Nanobody mutations against bacteriophage lambda head decoration protein D

The target is bacteriophage lambda head decoration protein D, from Cetobacterium.

Target sequence: MKKTEIKTKVLVAGNDITPTTYKMPCTAGEYKSGTIVEWDTSTKKMKPATAAANMFGIIVEDITVGENGMALVYVTGRFDFTECIIPTVHGESKLDYQIKGKEIGIFFAE

Starting nanobody, numbered sequentially along the chain: QVQLQESGGGLVQPGGSLRLSCAASGTILDRGPSGWYRQAPGKERELVASIDFFGDTEYAESVEGRFTISRDNVKNTLYLQMNSLKPEDTAMYYCRDDRFDSWGQGTQVTVSS

Co-folded model of the target and the binder:
């Protein structure tokens, strides 16, 4: 039994735009690399995005965040949308995230 | 490039069961929400069931308690177990990958006495 095509999962999808990261406070929980996050002004913490229009950035690496914990978040770069995680949001798709991403310097490759 | 292929539909008597499958390629279903929709002739397409990244599910009131959505992340396949089928469940059933706004071609479910 042989796999002739093994596709390496790579979130950063190019070297034409250097990824830039911020270390951001996050709501407690588990975050997977590629999770799209937004800033919650009421708690002053990142959380999984609830709408494309609210996208702030993309979680850099798998991490479990405790109370008052921090996570690295990509805020600029080119990313593979297939690898991105949108945990709960319905009704929006890649195009909605592309439109917001263009405004904030996050670009999605296929 | 995203491809979704439904199967498992057919003709069944009221009270019967069917299991629908949706095989996905060019996308990874467990990265976000996906679901089943249905459309009867002359009606709008409606949500039947959805499942998100965490595995949390939602159901239309008309099917709650009778239908169960599930996802096999290894096979990258979405399922809909339909029990206690009624004539009102007759429709074309579509799989959807929400992140890509992608639809399958559909599979026909017909419930008739």
């Amino acid at each position: 039994m042989k796999k002739t095509e093994i596709k390496t999962k790579v979130l950063v999808a190019g070297n034409d735009i250097t990824p830039t990261t911020y270390k951001m406070p996050c709501t407690a929980g588990e975050y997977k690399s590629g999770t799209i996050v937004e800033w919650d002004t009421s708690t002053k913490k990142m959380k999984p995005a609830t709408a494309a229009a609210n996208m702030f950035g993309i979680i850099v690496e798998d991490i479990t965040v405790g109370e008052n914990g921090m996570a690295l978040v990509y805020v600029t770069g080119r990313f593979d949308f297939t690898e991105c995680i949108i945990p709960t949001v319905h009704g929006e798709s890649k195009l909605d995230y592309q439109i917001k991403g263009k405004e904030i310097g996050i670009f999605f490759a296929e | 490039q995203v491809q979704l292929q439904e199967s498992g539909g057919g003709l069944v008597q009221p009270g019967g069961s069917l299991r629908l499958s949706c095989a996905a390629s060019g996308t990874i279903l467990d990265r976000g929400p996906s679901g089943w929709y249905r459309q009867a002739p002359g009606k709008e397409r409606e949500l039947v069931a959805s499942i998100d990244f965490f595995g949390d599910t939602e159901y239309a009131e008309s099917v709650e308690g009778r239908f169960t959505i599930s996802r096999d992340n290894v096979k990258n396949t979405l399922y809909l177990q339909m029990n206690s089928l009624k004539p009102e469940d007759t429709a074309m059933y579509y799989c959807r990958d929400d992140r890509f706004d992608s639809w399958g071609q559909g599979t026909q479910v017909t419930v008739s006495s």

All structures here are modeled, and every effect on binding is a prediction, not a measurement.

The first design combines Pro33→Leu in the binder's CDR1 with Asp52→Tyr in CDR2. With this pair included, the binder is predicted to fall far short of the starting nanobody. Originally, Pro33 rests against target Pro87, Thr88 and His90, and Asp52 against Thr88. The variant has no reliable docked position. Larger side chains may crowd this target loop, but neither mutation can be blamed individually.

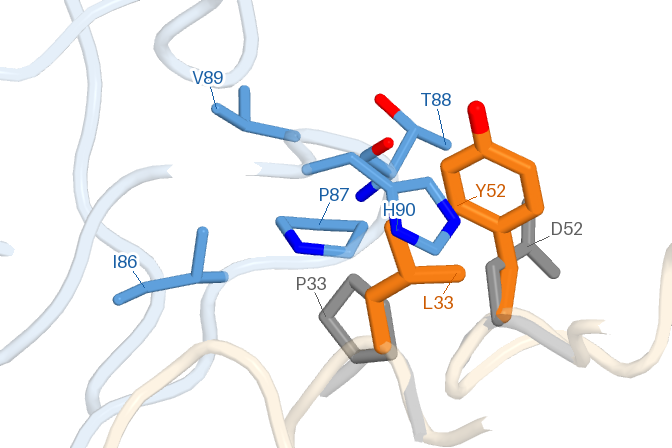
Pro33→Leu and Asp52→Tyr are overlaid on the earlier pose near target Pro87, Thr88 and His90, with old side chains gray, new ones orange and target residues blue. Throughout, dashed lines are the polar contacts of just the one model drawn; the discussion ignores those that don't recur across predictions.

The Asp98→His and Arg99→Tyr variant, altered in CDR3, is expected to be about as able to bind as the starting nanobody, which is retained. Asp98 had hydrogen-bonded to target His90, and Arg99 to the backbone of Phe81, Thr82, Cys84 and Lys94. The binder now docks differently: His98 makes a backbone hydrogen bond to target Lys23 and touches Met70, while Tyr99 bonds to Thr21 and lies against Tyr22 and Leu72. The tie therefore says little about how these residues suit the original site.

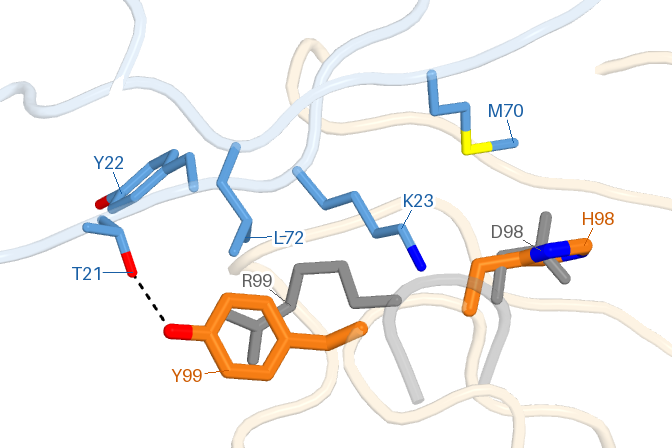
Asp98→His and Arg99→Tyr are shown near target Thr21, Tyr22, Lys23, Met70 and Leu72, with the old binder overlaid on the new pose.

The sequence containing Phe53→Tyr and Phe54→Tyr in CDR2 is predicted to bind more tightly and becomes the best design so far. As before, residue 53 packs against target Ile85 and Pro87, with a main-chain hydrogen bond to Pro87, and residue 54 covers Pro87 and Thr88. Tyrosine preserves the aromatic faces that suit a proline ring, but the unchanged contacts do not explain the gain.

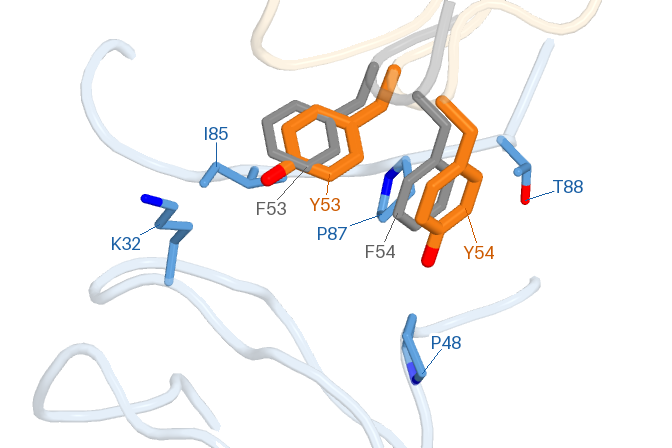
Phe53→Tyr and Phe54→Tyr are shown with target Ile85, Pro87 and Thr88.

With Arg31→Tyr and Pro33→Val in CDR1, the binder is expected to greatly underperform the best design so far. Arg31 had formed a salt bridge with target Glu83, packed against Ile85 and made a main-chain hydrogen bond to Ile86, while Pro33 lay along Pro87 through His90. The variant cannot be placed with confidence, leaving the role of each mutation unresolved.

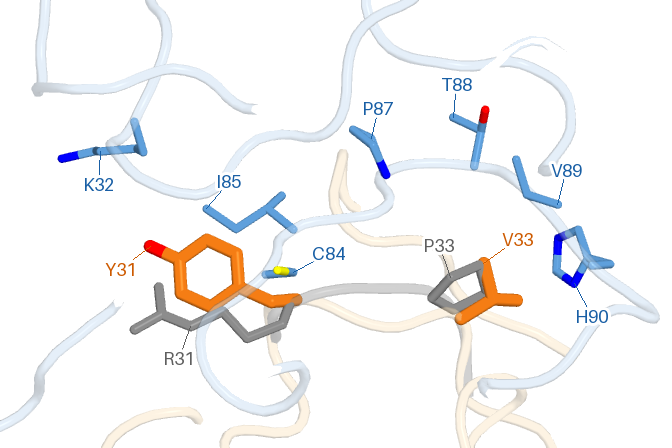
Arg31→Tyr and Pro33→Val are overlaid on the earlier pose near target Ile85, Pro87, Thr88, Val89 and His90.

The Asp52→Met and Tyr53→Arg variant is thought to be much less able to bind. No dependable complex emerges to replace the contacts of Asp52 with target Thr88 and of Tyr53 with Ile85 and Pro87. Long, flexible side chains may fit this surface less well than a short one beside a flat ring.

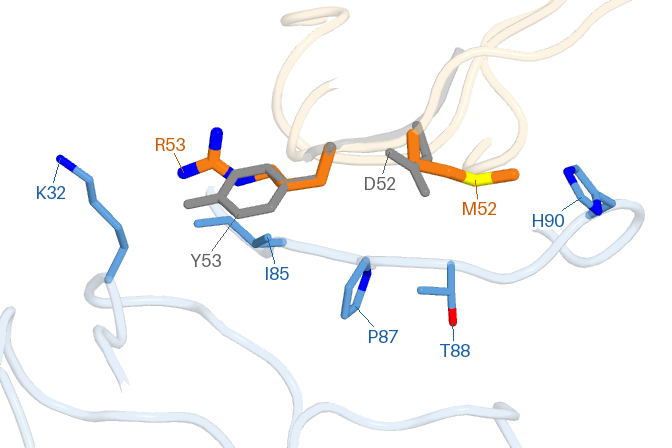
Asp52→Met and Tyr53→Arg are shown with target Ile85, Pro87 and Thr88.

The sequence containing Tyr53→Asp and Tyr54→Trp is predicted to bind far more loosely. The two tyrosines had covered target Ile85, Pro87 and Thr88, and without them the docking is uncertain. Aspartate would put a charge against a largely nonpolar patch, although the bulkier tryptophan may also contribute.

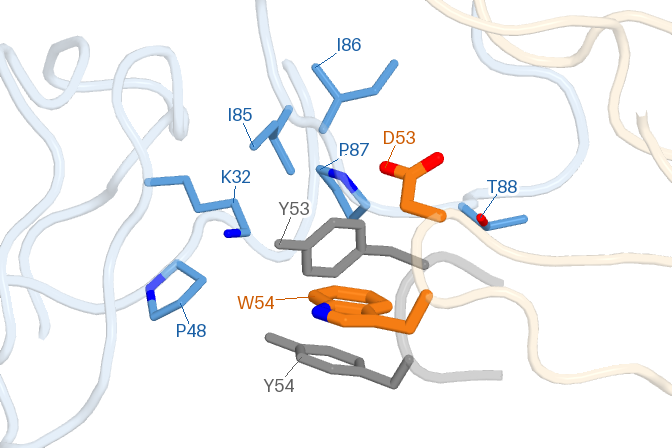
Tyr53→Asp and Tyr54→Trp are shown with target Ile85, Pro87 and Thr88.

As long as Gly32→Phe is included in CDR1, the binder is expected to trail the best design so far by a wide margin. Gly32 only grazes target Ile86 and Pro87, yet this single mutation leaves no credible pose. Glycine may allow a close approach, or a backbone shape, that phenylalanine prevents.

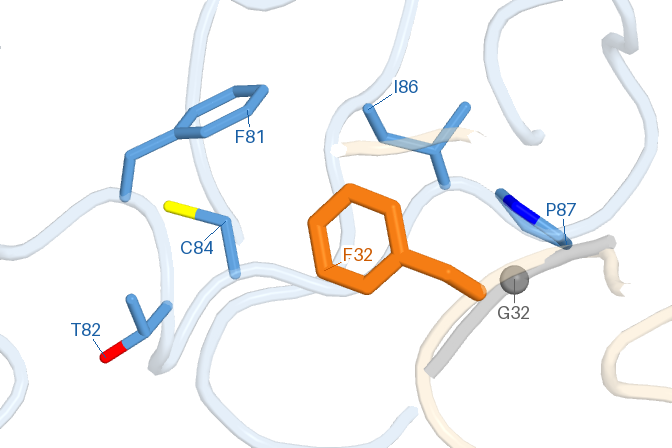
Gly32→Phe is shown with target Phe81, Thr82, Cys84, Ile86 and Pro87.

The Ile28→Asn and Arg31→Tyr variant, also in CDR1, is thought to be better able to bind and becomes the best design so far. Ile28 had brushed target Thr82 and Glu83, whereas Asn28 makes no lasting contact. Tyr31 trades the Glu83 salt bridge for packing against that residue, keeping the Ile85 contact and the main-chain bond to Ile86. Elsewhere, binder Asp98 switches its hydrogen bond from His90 to the Gly91 backbone, and Pro33 leaves Pro87. The salt bridge appears dispensable, though the gain belongs to the pair.

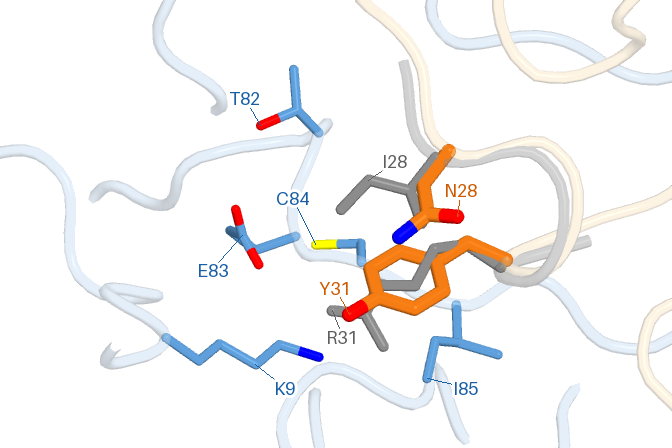
Ile28→Asn and Arg31→Tyr are shown with target Lys9, Thr82, Glu83 and Ile85.

The sequence containing Gly32→Arg and Asp52→Glu is predicted to bind much more loosely. Gly32 had sat lightly against target Ile86, and Asp52 against Thr88, but the variant finds no convincing placement. Since Gly32→Phe alone had a similar effect, losing the glycine could be sufficient explanation.

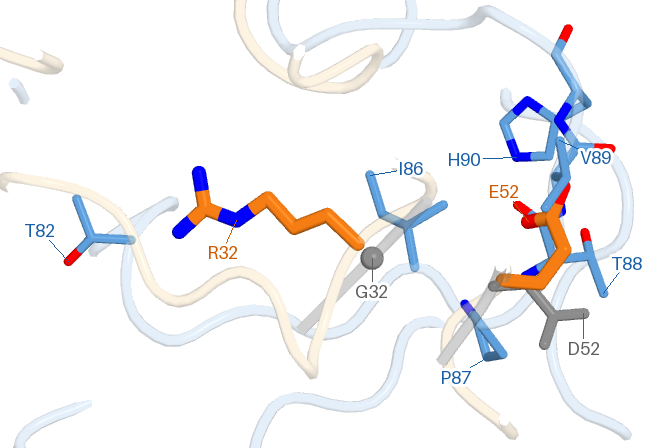
Gly32→Arg and Asp52→Glu are overlaid on the earlier pose near target Ile86, Pro87 and Thr88.

With Pro33→Gln, the binder is expected to track the best design so far closely, and the proline is retained. Here Pro33 touches target Ile86 and Val89, while glutamine packs against His90 and hydrogen-bonds to it. The new polar interaction may roughly offset the lost nonpolar packing.

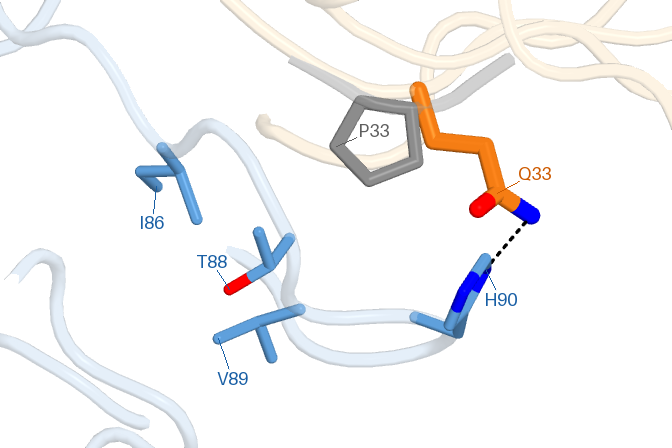
Pro33→Gln is shown with target Ile86, Thr88, Val89 and His90.

The Asp52→Ser and Tyr53→Arg variant is thought to be far less able to bind. Where Asp52 packed against target Thr88, serine only skims Pro87 and Thr88. Arg53 still reaches Ile85 but loses both the packing and the main-chain bond with Pro87. This suggests that a firm hold on the Pro87–Thr88 segment matters.

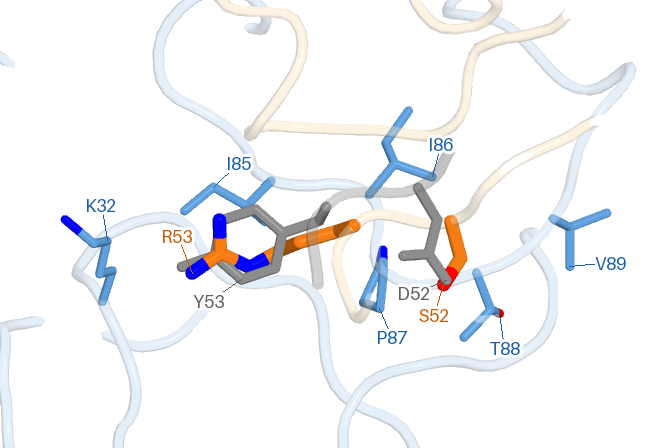
Asp52→Ser and Tyr53→Arg are shown with target Ile85, Pro87 and Thr88.

The sequence containing Tyr31→Phe and Gly32→Ser is predicted to bind much more loosely. Tyr31 had engaged target Glu83, Ile85 and Ile86, with Gly32 beside Ile86, and the variant yields no trustworthy pose. Even a small side chain may be too much at position 32, although loss of the tyrosine hydroxyl cannot be excluded as a cause.

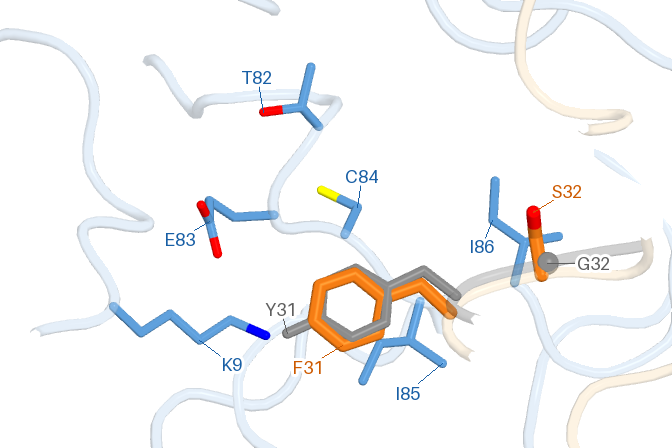
Tyr31→Phe and Gly32→Ser are shown with target Lys9, Glu83, Ile85 and Ile86.

With Tyr31→Met and Tyr53→Glu, the binder is expected to fall well below the best design so far. Both tyrosines had packed against target Ile85 and made main-chain bonds on this loop, to Ile86 and Pro87 respectively. The new binding position is unresolved. Removing both rings while adding a charge plausibly leaves Ile85 poorly covered.

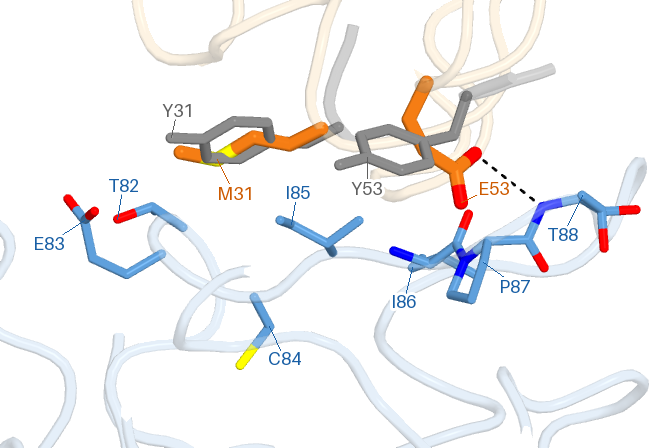
Tyr31→Met and Tyr53→Glu are shown with target Glu83, Ile85, Ile86 and Pro87.

The Asp101→Val variant, in CDR3, is thought to be less able to bind. Either residue makes only marginal contact with target Ser93. Elsewhere, binder Tyr31 gains a hydrogen bond to Lys9 and packing on Cys84, and Pro33 regains Pro87, but Asp98 and Arg99 lose their bonds to the backbone of Gly91 and Phe81. Asp101 may thus help indirectly, by positioning CDR3.

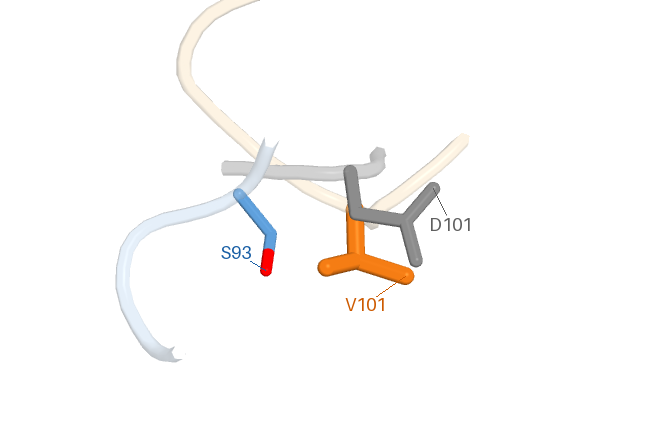
Asp101→Val is shown with target Ser93.

The sequence containing Ser50→Ile in CDR2 and Phe100→Met in CDR3 is predicted to bind more tightly and becomes the best design so far. Neither residue at position 50 touches the target consistently in this comparison. Met100 keeps the phenylalanine's packing against target Phe81 and Thr82 but not Lys94, and binder Arg99 gains packing against Thr82. Flexible methionine may let CDR3 settle against this helical segment, though its effect is not separated from that of Ile50.

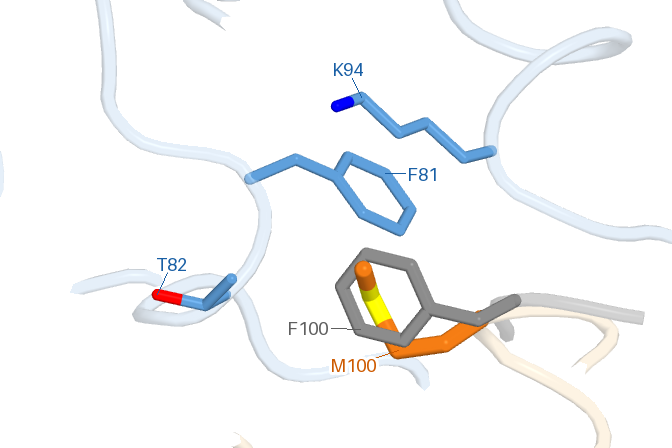
Phe100→Met is shown with target Phe81, Thr82 and Lys94.

With Pro33→Val alone, the binder is expected to outbind the best design so far, and the mutation is carried forward. Valine keeps the proline's current contacts with target Thr88 and Val89 and adds His90, although binder Arg99 loses packing against Phe81 and Thr82. The compact, branched side chain appears to fill this spot well. Its earlier pairing with Arg31→Tyr fared very poorly, so the benefit seems to depend on the surrounding sequence.

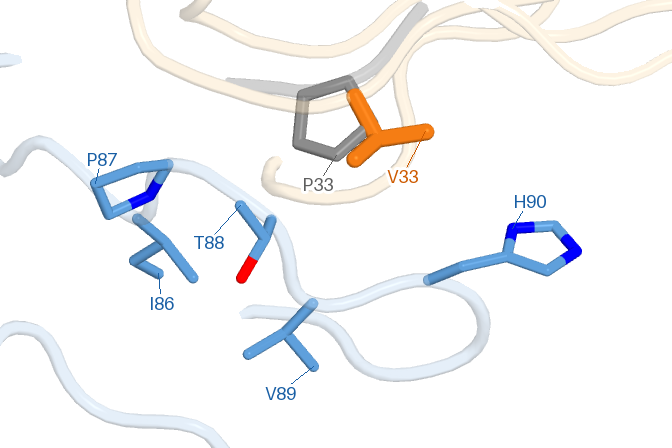
Pro33→Val is shown with target Thr88, Val89 and His90.

The Val33→Ser variant is thought to be much less able to bind. Serine retains target His90 but loses Thr88 and Val89. Binder Asp52 also loses Thr88, while Tyr31 picks up Cys84. Because polar glutamine was tolerated here earlier, serine's small size may matter more than its polarity.

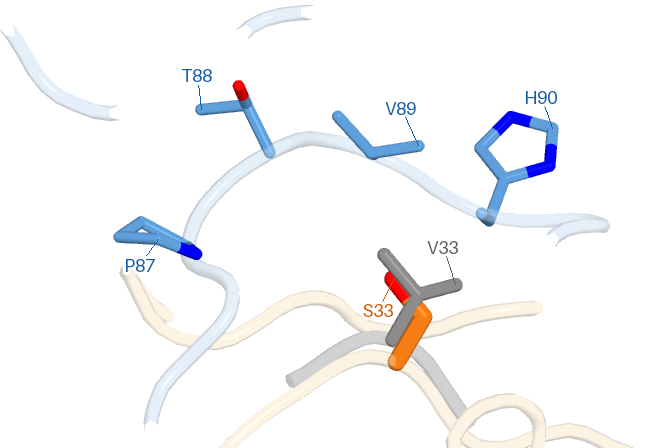
Val33→Ser is shown with target Thr88, Val89 and His90.

The sequence containing Tyr54→Trp is predicted to bind more loosely. Tyrosine spans target Pro87 and Thr88, whereas tryptophan touches only Pro87. The larger ring system apparently cannot lie against both.

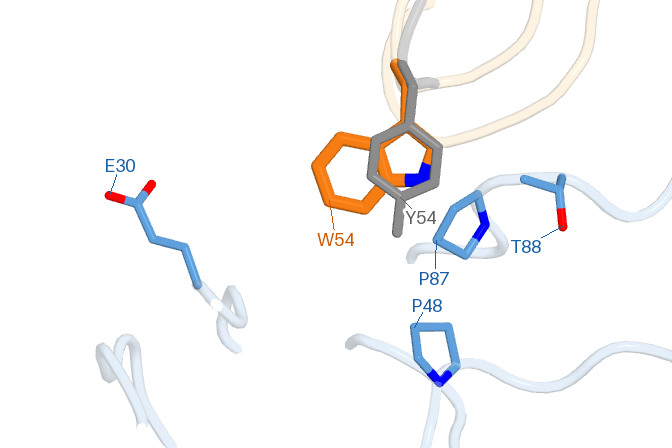
Tyr54→Trp is shown with target Glu30, Pro48, Pro87 and Thr88.

The best design overall carries Ile28→Asn, Arg31→Tyr, Pro33→Val, Ser50→Ile, Phe53→Tyr, Phe54→Tyr and Phe100→Met. It is predicted to bind far better than the starting nanobody, with a confidently modeled interface.

Final sequence: QVQLQESGGGLVQPGGSLRLSCAASGTNLDYGVSGWYRQAPGKERELVAIIDYYGDTEYAESVEGRFTISRDNVKNTLYLQMNSLKPEDTAMYYCRDDRMDSWGQGTQVTVSS

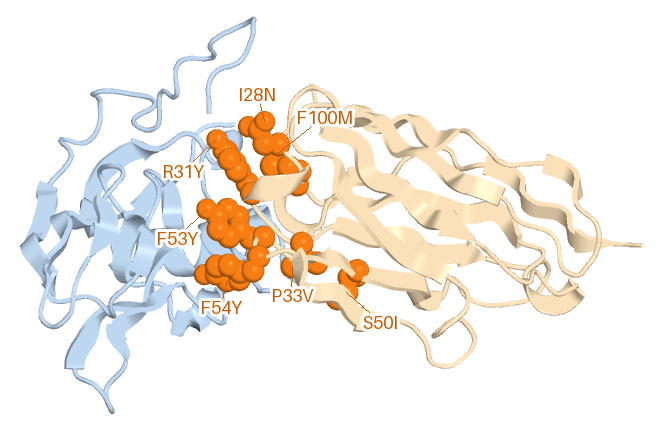
The final complex is shown with the target pale blue, the binder pale orange and side chains that differ from the start as orange spheres.

The predictions favor a binder that follows target residues Phe81 through Lys94, combining backbone hydrogen bonds with close packing. Binder Tyr31 and Tyr53 supply aromatic rings against Ile85 and main-chain bonds to Ile86 and Pro87, and in the final model Tyr31 also bonds to Lys9. Tyr54 covers Pro87 and Thr88, with the short Asp52 alongside on Thr88. Position 33 favors compact, nonpolar valine against Thr88, Val89 and His90, which Ile50 also touches in the final model. In CDR3, Asp98 bonds to His90 and the Gly91 backbone, Arg99 bonds to the backbone of Phe81, Thr82, Cys84 and Lys94, and nonpolar Met100 packs against Phe81 and Thr82.

The predictions disfavor phenylalanine at binder position 32, serine at 33, tryptophan at 54 and valine at 101. Every design that replaces Gly32 or Asp52, or puts a charge at 53, is also predicted to bind far worse. Most of that evidence comes from paired mutations, but it favors keeping the glycine, the aspartate and an aromatic ring at those positions.